# Reading a nanobody interface: a copper-binding protein from Hydrogenophaga

The target is a copper-binding protein from Hydrogenophaga, or possibly one domain of it.

Target sequence: MNRCPTPGQRLRRITLAALALASVTLWPAAQAQTLHRMFPGKALRGTLVVLQPPVITMDGVQNRLAPGSRIRATNNLMVLSGTVVGQELTVNYVLTPDGQVHDVWILTDIEAAEKRPRAADLSN

Starting nanobody: QVQLVESGGGSVQAGGSLRLSCAASGRTISTYRMAWFRQAPGKERENVAVIFSKGGGTYYAESVKGRFTISRDNAKNTVYLQMNSLKPEDTAVYYCAAVGGTSPGGGPYSPYAYWGQGTQVTVSS

Modelled complex:
């Protein structure tokens, strides 16, 4: 039953882009299992709770979402912070230079398996 | 280009063990996220295990957790899948894969761009 990927079959996988045209409107459903996000090397691991936007906690420590902050769900779509108030979210995140939370990614189980330091790990 | 070649597949009785190897050439894989996938006849390909380059983290599908171990030898440019306590439902073609991508940011998805040809594992009862 089935041929291992050959050059032509790899071309068919690359032309999965043609199938992706049909699934662009269904992007999250069609592609989530075969695509994995890459995160900045400086991104930290945390447990985010949105309290009252832009006020949050990260690992139980109060902080704020920076102006222009972006929260992305496991399917990489933007999430409004108000829609996740009170939820404990496992995230990777990046801070602004002045220490506010700017880029946030809500993680899948696979993504959460990557080891990353939490903010407390960087202090002593 | 990265080329991936799997080896170590074969037939084994239930309860047995096999070790799969994935030799990489073309580029070093020390900074790549590597994975094993499998595809049984009539089923969709599924992720079995992942090994991350940073921090040494690993992920296992629930069906193999505790039985399979993914590991990496950067000096040999090779990834392994140690498969213990094999069951007939582990019968599949096993593929090694590496995440492609040039942008390390939190941007768009990076697909598994590099795949081996696969190695058959058959577990008989």
């Amino acid at each position: 039953m089935n041929r291992c990927p050959t050059p032509g079959q790899r071309l068919r996988r690359i032309t999965l882009a043609a199938l992706a045209l049909a699934s662009v409107t269904l992007w999250p459903a069609a592609q989530a299992q075969t695509l994995h996000r890459m995160f900045p090397g400086k991104a930290l691991r945390g447990t985010l709770v949105v309290l009252q936007p832009p006020v949050i906690t990260m690992d139980g420590v109060q902080n704020r979402l920076a102006p222009g902050s972006r929260i992305r769900a496991t399917n990489n779509l933007m999430v409004l912070s108000g829609t996740v108030v009170g939820q404990e979210l496992t995230v990777n995140y990046v801070l602004t230079p002045d220490g506010q939370v700017h880029d946030v990614w809500i993680l899948t189980d696979i993504e959460a398996a990557e080891k990353r330091p939490r903010a407390a790990d960087l202090s002593n | 280009q990265v080329q991936l070649v799997e080896s170590g597949g074969g037939s084994v009785q239930a309860g047995g063990s096999l070790r799969l190897s994935c030799a990489a050439s073309g580029r070093t894989i020390s900074t790549y996220r590597m994975a094993w996938f499998r595809q049984a006849p009539g089923k969709e390909r599924e992720n079995v295990a992942v090994i991350f380059s940073k921090g040494g983290g690993t992920y296992y599908a629930e069906s193999v957790k505790g039985r399979f171990t993914i590991s990496r030898d950067n000096a040999k440019n090779t990834v392994y899948l140690q498969m213990n306590s094999l069951k007939p439902e582990d019968t599949a073609v096993y593929y090694c894969a590496a995440v492609g991508g040039t942008s390390p940011g939190g941007g768009p998805y990076s697909p598994y761009a590099y795949w081996g040809q696969g190695t058959q594992v058959t577990v008989s009862s």

The site includes a loop running through target L35, H36, R37 and M38, a neighbouring loop at T74 to N76, and a largely helical patch from D109 to E114. The nanobody's CDR3 faces the loops and its CDR2 faces the patch. Numbering is sequential along each chain and follows no antibody scheme.

All structures and effects here are computed, not measured, and come from comparing predicted interfaces. Each mutant is built on the best design so far, the incumbent, and judged against it. Substitutions are always in the binder.

## 1. V99T

Binder V99, in CDR3, only grazes target M38.

V99T is predicted to impair binding, and the starting design stays. The mutant has no reliable docked structure. Threonine is about the size of valine, so its polar hydroxyl may be the difficulty.

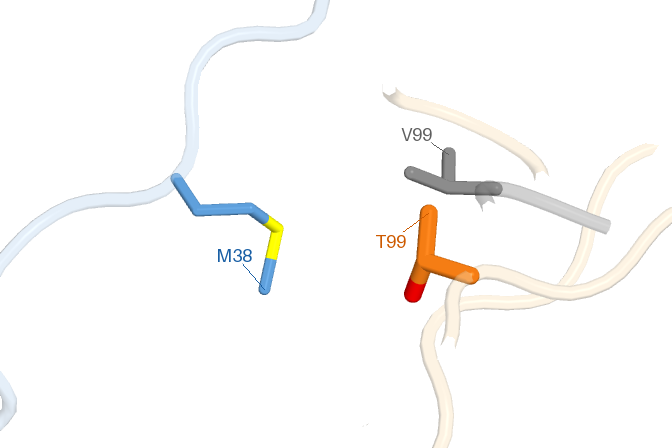
V99T beside target M38, with the old side chain gray, the new one orange and target residues blue. The close-ups each come from a single predicted structure, whose polar contacts are dashed; the text follows the consensus of the predictions, so the two can differ.

## 2. Y59L + Y112E

Binder Y59, in CDR2, rests on target D109 and I110. Binder Y112, in CDR3, lies against target H36 and hydrogen-bonds to it.

Predicted binding is much weaker, and the pair is dropped. No dependable pose emerges. Losing aromatic rings on both sides of the interface is a plausible cause, but the two effects cannot be separated.

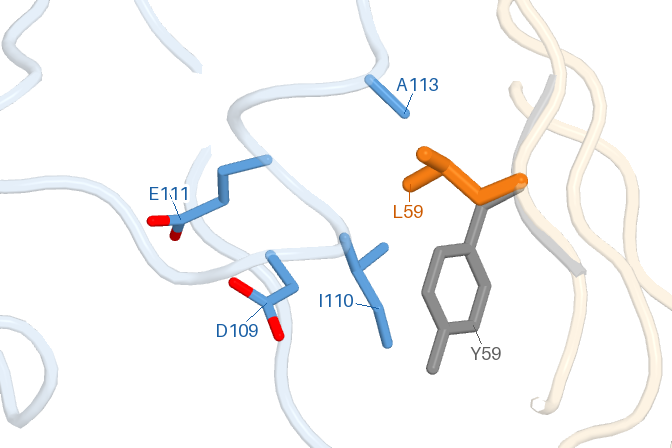
Y59L overlaid on the incumbent's pose, with target D109, I110, E111 and A113.

## 3. Y59W + G106A

Binder Y59 again starts on target D109 and I110, while G106 in CDR3 shares a backbone hydrogen bond with target M38.

This mutant is a better predicted binder and becomes the incumbent. W59 keeps the tyrosine's partners and also reaches target A113, whereas A106 merely brushes M38. The broader ring may cover the helix more fully, though neither substitution is tested alone.

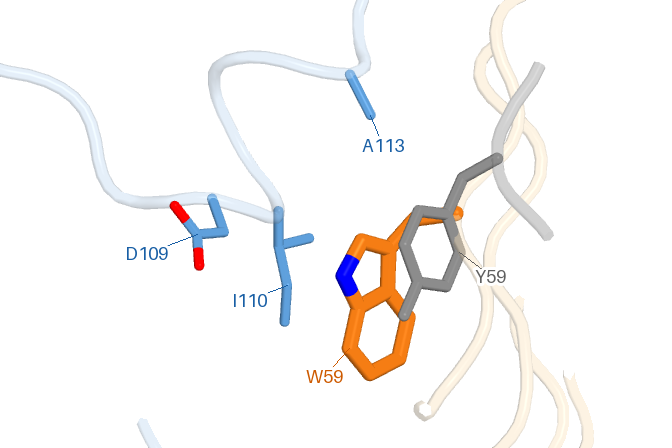
Y59W with target D109, I110 and A113.

## 4. F52Y + K54H + G57R

All three positions are in CDR2. F52 sits against target I110, A113 and E114. K54 hydrogen-bonds to the backbone of target G41 but lies near the like-charged target R116. G57 skims target A113 and K115.

The combination is predicted to impair binding severely and is discarded. Its placement is uncertain. An arginine near target K115 and R116 could be repelled, although either of the other changes may contribute.

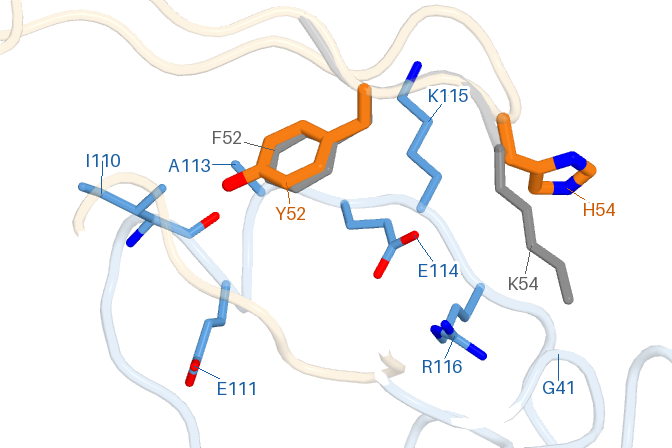
F52Y and K54H overlaid on the incumbent's pose, with target G41, I110, E111 and A113 to R116.

## 5. G57S + A106G

Binder G57 has only glancing contact with target A113 and K115, as does binder A106 with target M38.

The result is a far poorer predicted binder, with no trustworthy pose, so the incumbent stands. Glycine at 106 was tolerated in the starting design, which casts suspicion on the serine without proving it responsible.

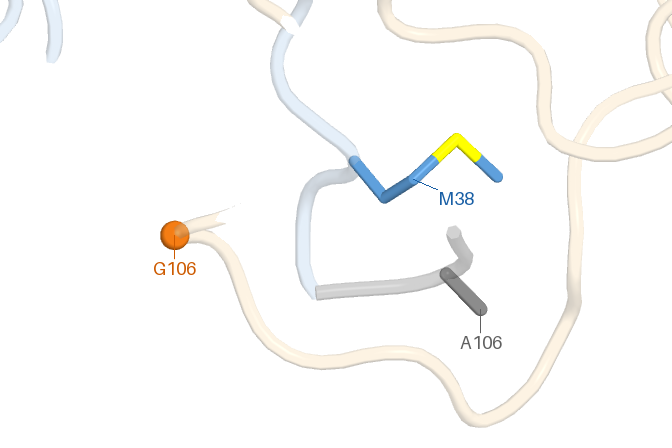
A106G overlaid on the incumbent's pose, next to target M38.

## 6. G57F + G107D

Binder G57 lies at the edge of target A113 and K115, and G107 in CDR3 makes faint contact with target M38.

Predicted binding is far weaker, and neither change is kept. The complex cannot be modelled with confidence. Glycine fits tight spaces and allows unusual backbone angles, and either loop might depend on that.

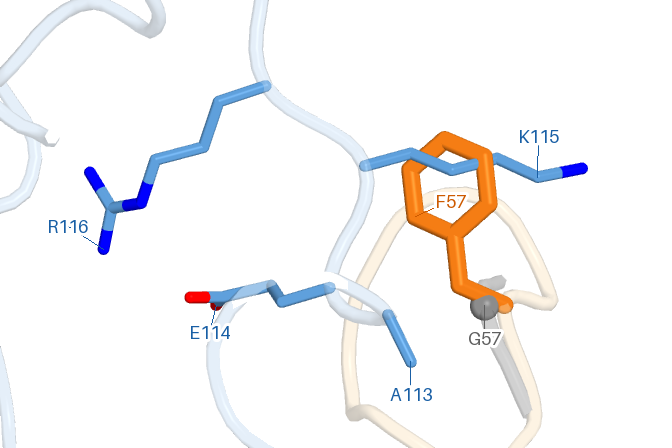
G57F overlaid on the incumbent's pose, with target A113, E114, K115 and R116.

## 7. Y109N

Binder Y109, in CDR3, bridges the two target loops, touching L35, R37 and N76.

Y109N is predicted to impair binding greatly and is rejected. No convincing pose remains. Asparagine can form hydrogen bonds, but it probably lacks the reach and flat surface to span both loops.

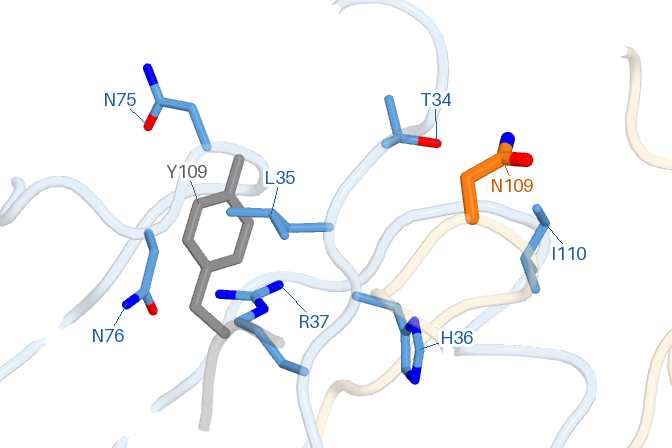
Y109N overlaid on the incumbent's pose, with target T34 to R37, N75, N76 and I110.

## 8. W59R

Binder W59 covers target D109, I110 and A113.

With arginine here, predicted binding is much weaker, so tryptophan stays. The mutant lacks a reliable pose. Although arginine could in principle pair with target D109, a broad ring over I110 and A113 seems to matter more.

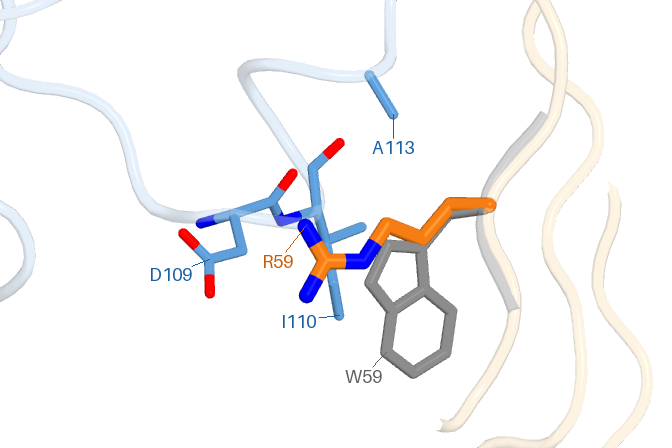
W59R overlaid on the incumbent's pose, with target D109, I110 and A113.

## 9. P108T

Binder P108, in CDR3, lightly touches target H36, R37 and M38.

P108T is predicted to improve binding and is carried forward. T108 makes a backbone-to-backbone hydrogen bond with target M38. Replacing proline frees an amide NH and relaxes the chain, which may let CDR3 settle along the target loop.

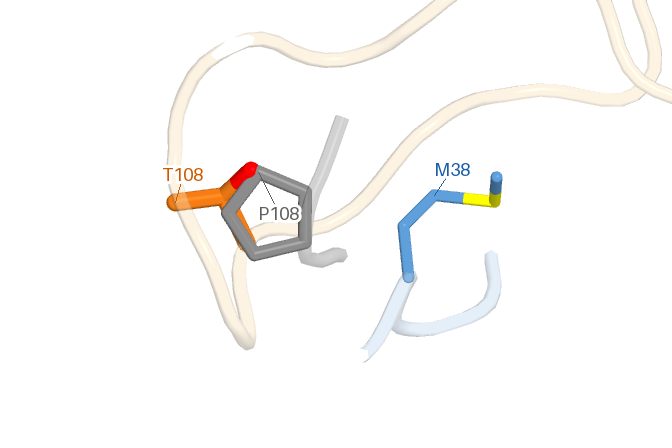
P108T beside target M38.

## 10. G57Q

Binder G57 still makes only marginal contact with target A113 and K115.

The mutant is a poorer predicted binder, and glycine is retained. Yet Q57 lies against target K115 and hydrogen-bonds to its backbone, while binder Y109 gains contact with target N75. These contacts do not explain the loss. Perhaps CDR2 needs glycine's backbone freedom here.

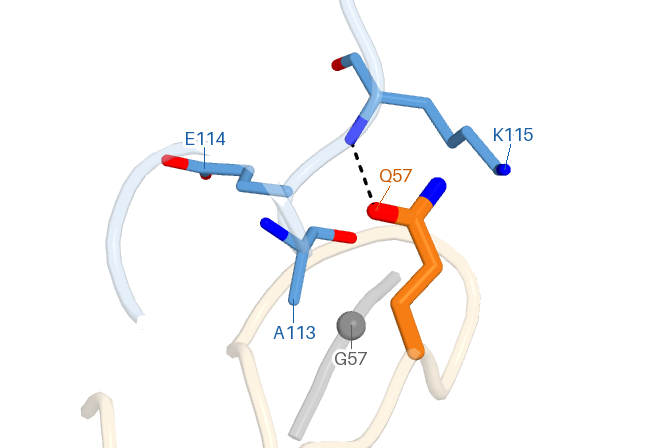
G57Q with target A113, E114 and K115.

## 11. S110H

Binder S110, in CDR3, pairs backbone to backbone with target H36 and rests against target M38.

Predicted binding is much stronger, making this the new incumbent. H110 keeps the pairing and adds a hydrogen bond from its own backbone to target H36. Binder Y109 now presses on target T74 and N75, although binder T108 loses its bond to M38. The histidine probably helps by reseating the loop, since the gains involve its backbone and its neighbour.

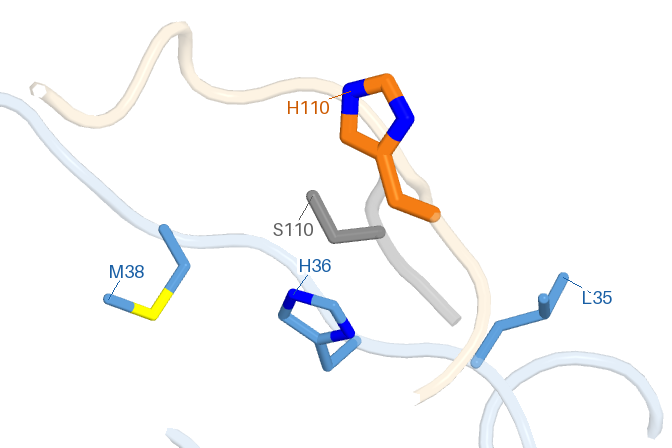
S110H with target L35, H36 and M38.

## 12. G100D + G101W + S103R

In CDR3, G100 scarcely meets target M38, and G101 and S103 have no consistent target contact.

Together these substitutions are predicted to improve binding, and all are kept. D100 and R103 only graze target M38, and W101 has no steady partner. Elsewhere, binder G56 gains a backbone hydrogen bond with target K115, and binder V99 settles on M38. The benefit may be indirect, through loop shape, and cannot be assigned to one substitution.

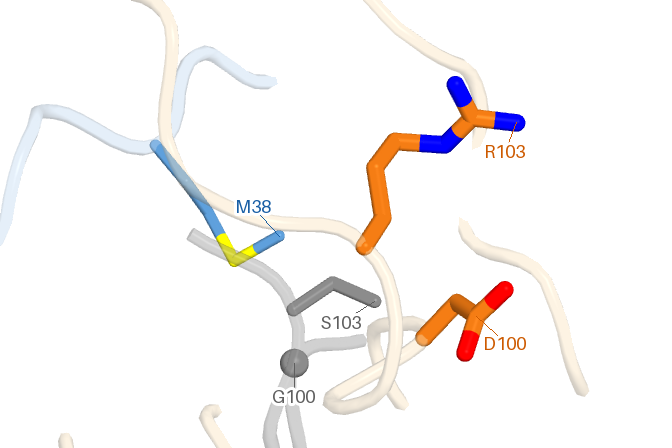
G100D and S103R near target M38.

## 13. F52L + G57K + Y112R

Binder F52 contacts target I110, A113 and E114, with G57 just brushing target A113 and K115. Binder Y112 lies on target T34 and H36 and shares a backbone hydrogen bond with T34.

This is a much poorer predicted binder, and it is set aside. Its docking is uncertain. Lost aromatic surface, lost glycine and extra positive charge are all possible causes.

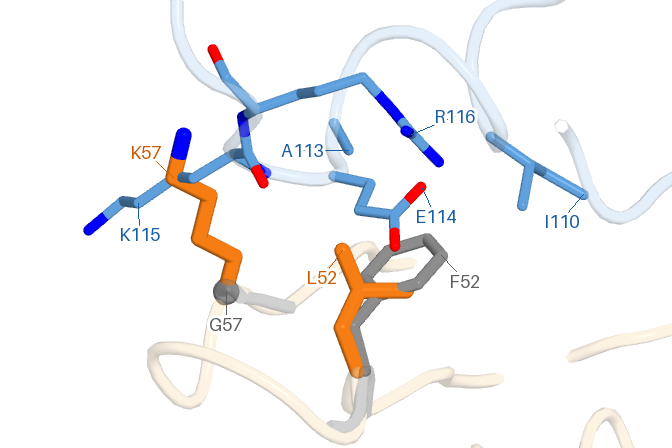
F52L and G57K overlaid on the incumbent's pose, with target I110 and A113 to R116.

## 14. R33S + G107L

Binder R33, in CDR1, hydrogen-bonds to the backbone of target R37. Binder G107 now uses its backbone to bond with target M38, N76 and W105.

The pair is predicted to impair binding sharply and is not kept. The pose shifts, leaving S33 hardly touching target H36 and L107 hardly touching M38. Binder H110 gains packing on M38, but binder A106, Y109 and H110 lose hydrogen bonds to target M38, T74 and H36, respectively. Leucine may crowd the loop, though losing the arginine could also matter.

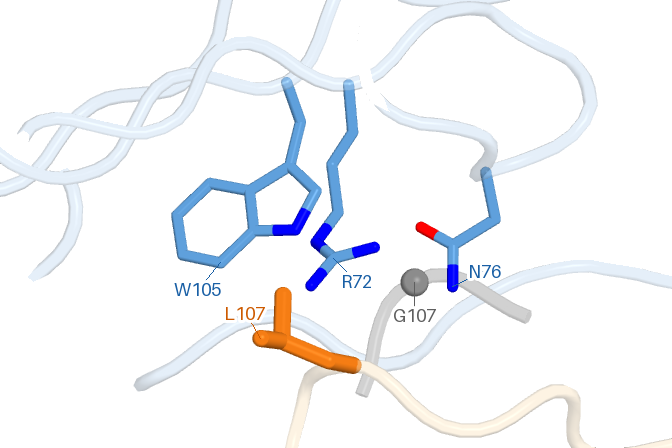
G107L with target R72, N76 and W105, the old binder overlaid on the new pose.

## 15. W59M

Binder W59 spreads across target D109, I110 and A113.

Predicted binding becomes far weaker, so W59 remains. No credible pose is found. Methionine is hydrophobic but slender and flexible, which suggests that this patch needs the breadth of an aromatic ring.

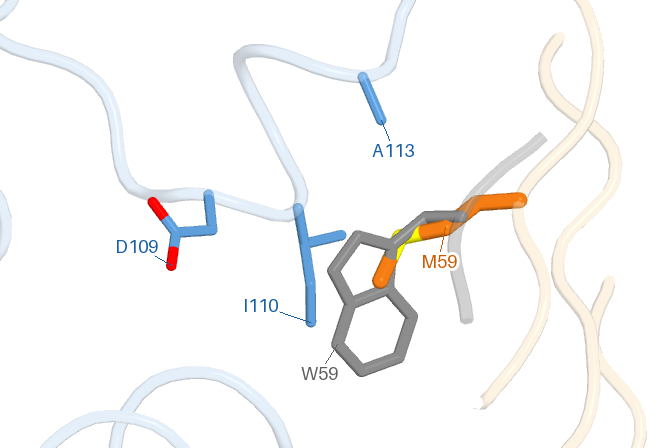
W59M with target D109, I110 and A113.

## 16. P111S

Binder P111, in CDR3, sits against target L35.

P111S gives a poorer predicted binder, and the incumbent holds. The S111 backbone hydrogen-bonds to target H36, and binder V50 and W101 gain contacts with target I110 and E114, respectively. However, binder R33 and G56 lose their bonds to target R37 and K115, and W59 leaves target A113. Proline probably both covers the leucine and steadies the loop.

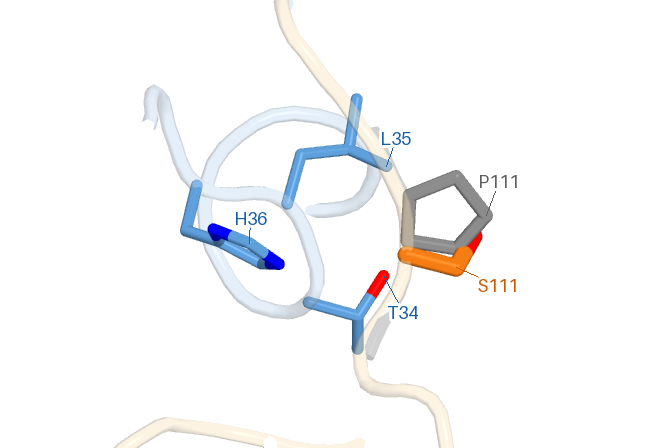
P111S with target T34, L35 and H36.

## 17. G107V

The backbone of binder G107 hydrogen-bonds to target M38, N76 and W105.

Valine is predicted to impair binding heavily, and glycine stays. V107 touches target R37, F39, P40 and W105, but keeps only the bond to N76. Binder A106 and H110 also lose hydrogen bonds to target M38 and H36. The new packing apparently cannot repay the disruption of a close backbone fit.

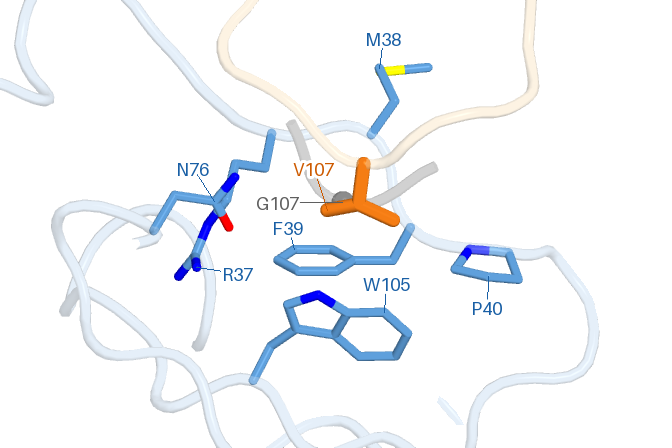
G107V with target R37 to P40, N76 and W105.

## 18. G55D + Y109N

Binder G55, in CDR2, just reaches target K115. Binder Y109 contacts target L35 to R37 and T74 to N76, and hydrogen-bonds to the T74 backbone.

Predicted binding is much weaker, and the mutant is dropped. D55 remains only loosely in touch with target K115. N109 touches target L35 and bonds to the H36 backbone, but abandons the second loop. Y109N alone was very damaging in mutant 7, so it may be sufficient here, leaving the effect of G55D unknown.

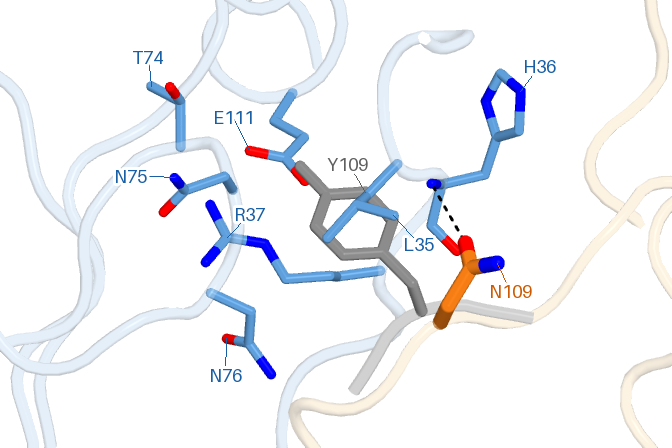
Y109N with target L35 to R37, T74 to N76 and E111.

## The final design

The best design is mutant 12, which carries Y59W + G100D + G101W + S103R + G106A + P108T + S110H. It is a far better predicted binder than the start, with a confidently modelled interface.

Final sequence: QVQLVESGGGSVQAGGSLRLSCAASGRTISTYRMAWFRQAPGKERENVAVIFSKGGGTWYAESVKGRFTISRDNAKNTVYLQMNSLKPEDTAVYYCAAVDWTRPGAGTYHPYAYWGQGTQVTVSS

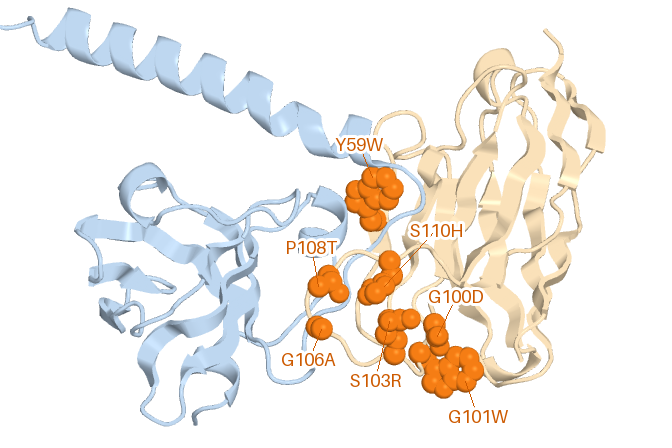
The final complex, with the target pale blue, the binder pale orange and side chains that differ from the start as orange spheres.

## What this target wants

The predictions favor a CDR3 whose backbone runs closely along target T34 to M38. That means glycine at binder 107, threonine over proline at 108, histidine over serine at 110, and proline at 111 against target L35. Tyrosine at binder 109 bridges this stretch to target T74 to N76, and valine is preferred to threonine at 99.

On the helical patch around target I110 and A113, they favor a broad aromatic at binder 59, tryptophan in the best design, with glycine nearby at 57. Binder R33, F52 and Y112 also carry the modelled interface, although they were only changed in combinations.

The changes to avoid are side chains at 57 or 107, non-aromatic residues at 59 and a small residue at 109. Extra contacts alone are a poor guide, since both G57Q and G107V add packing while weakening predicted binding.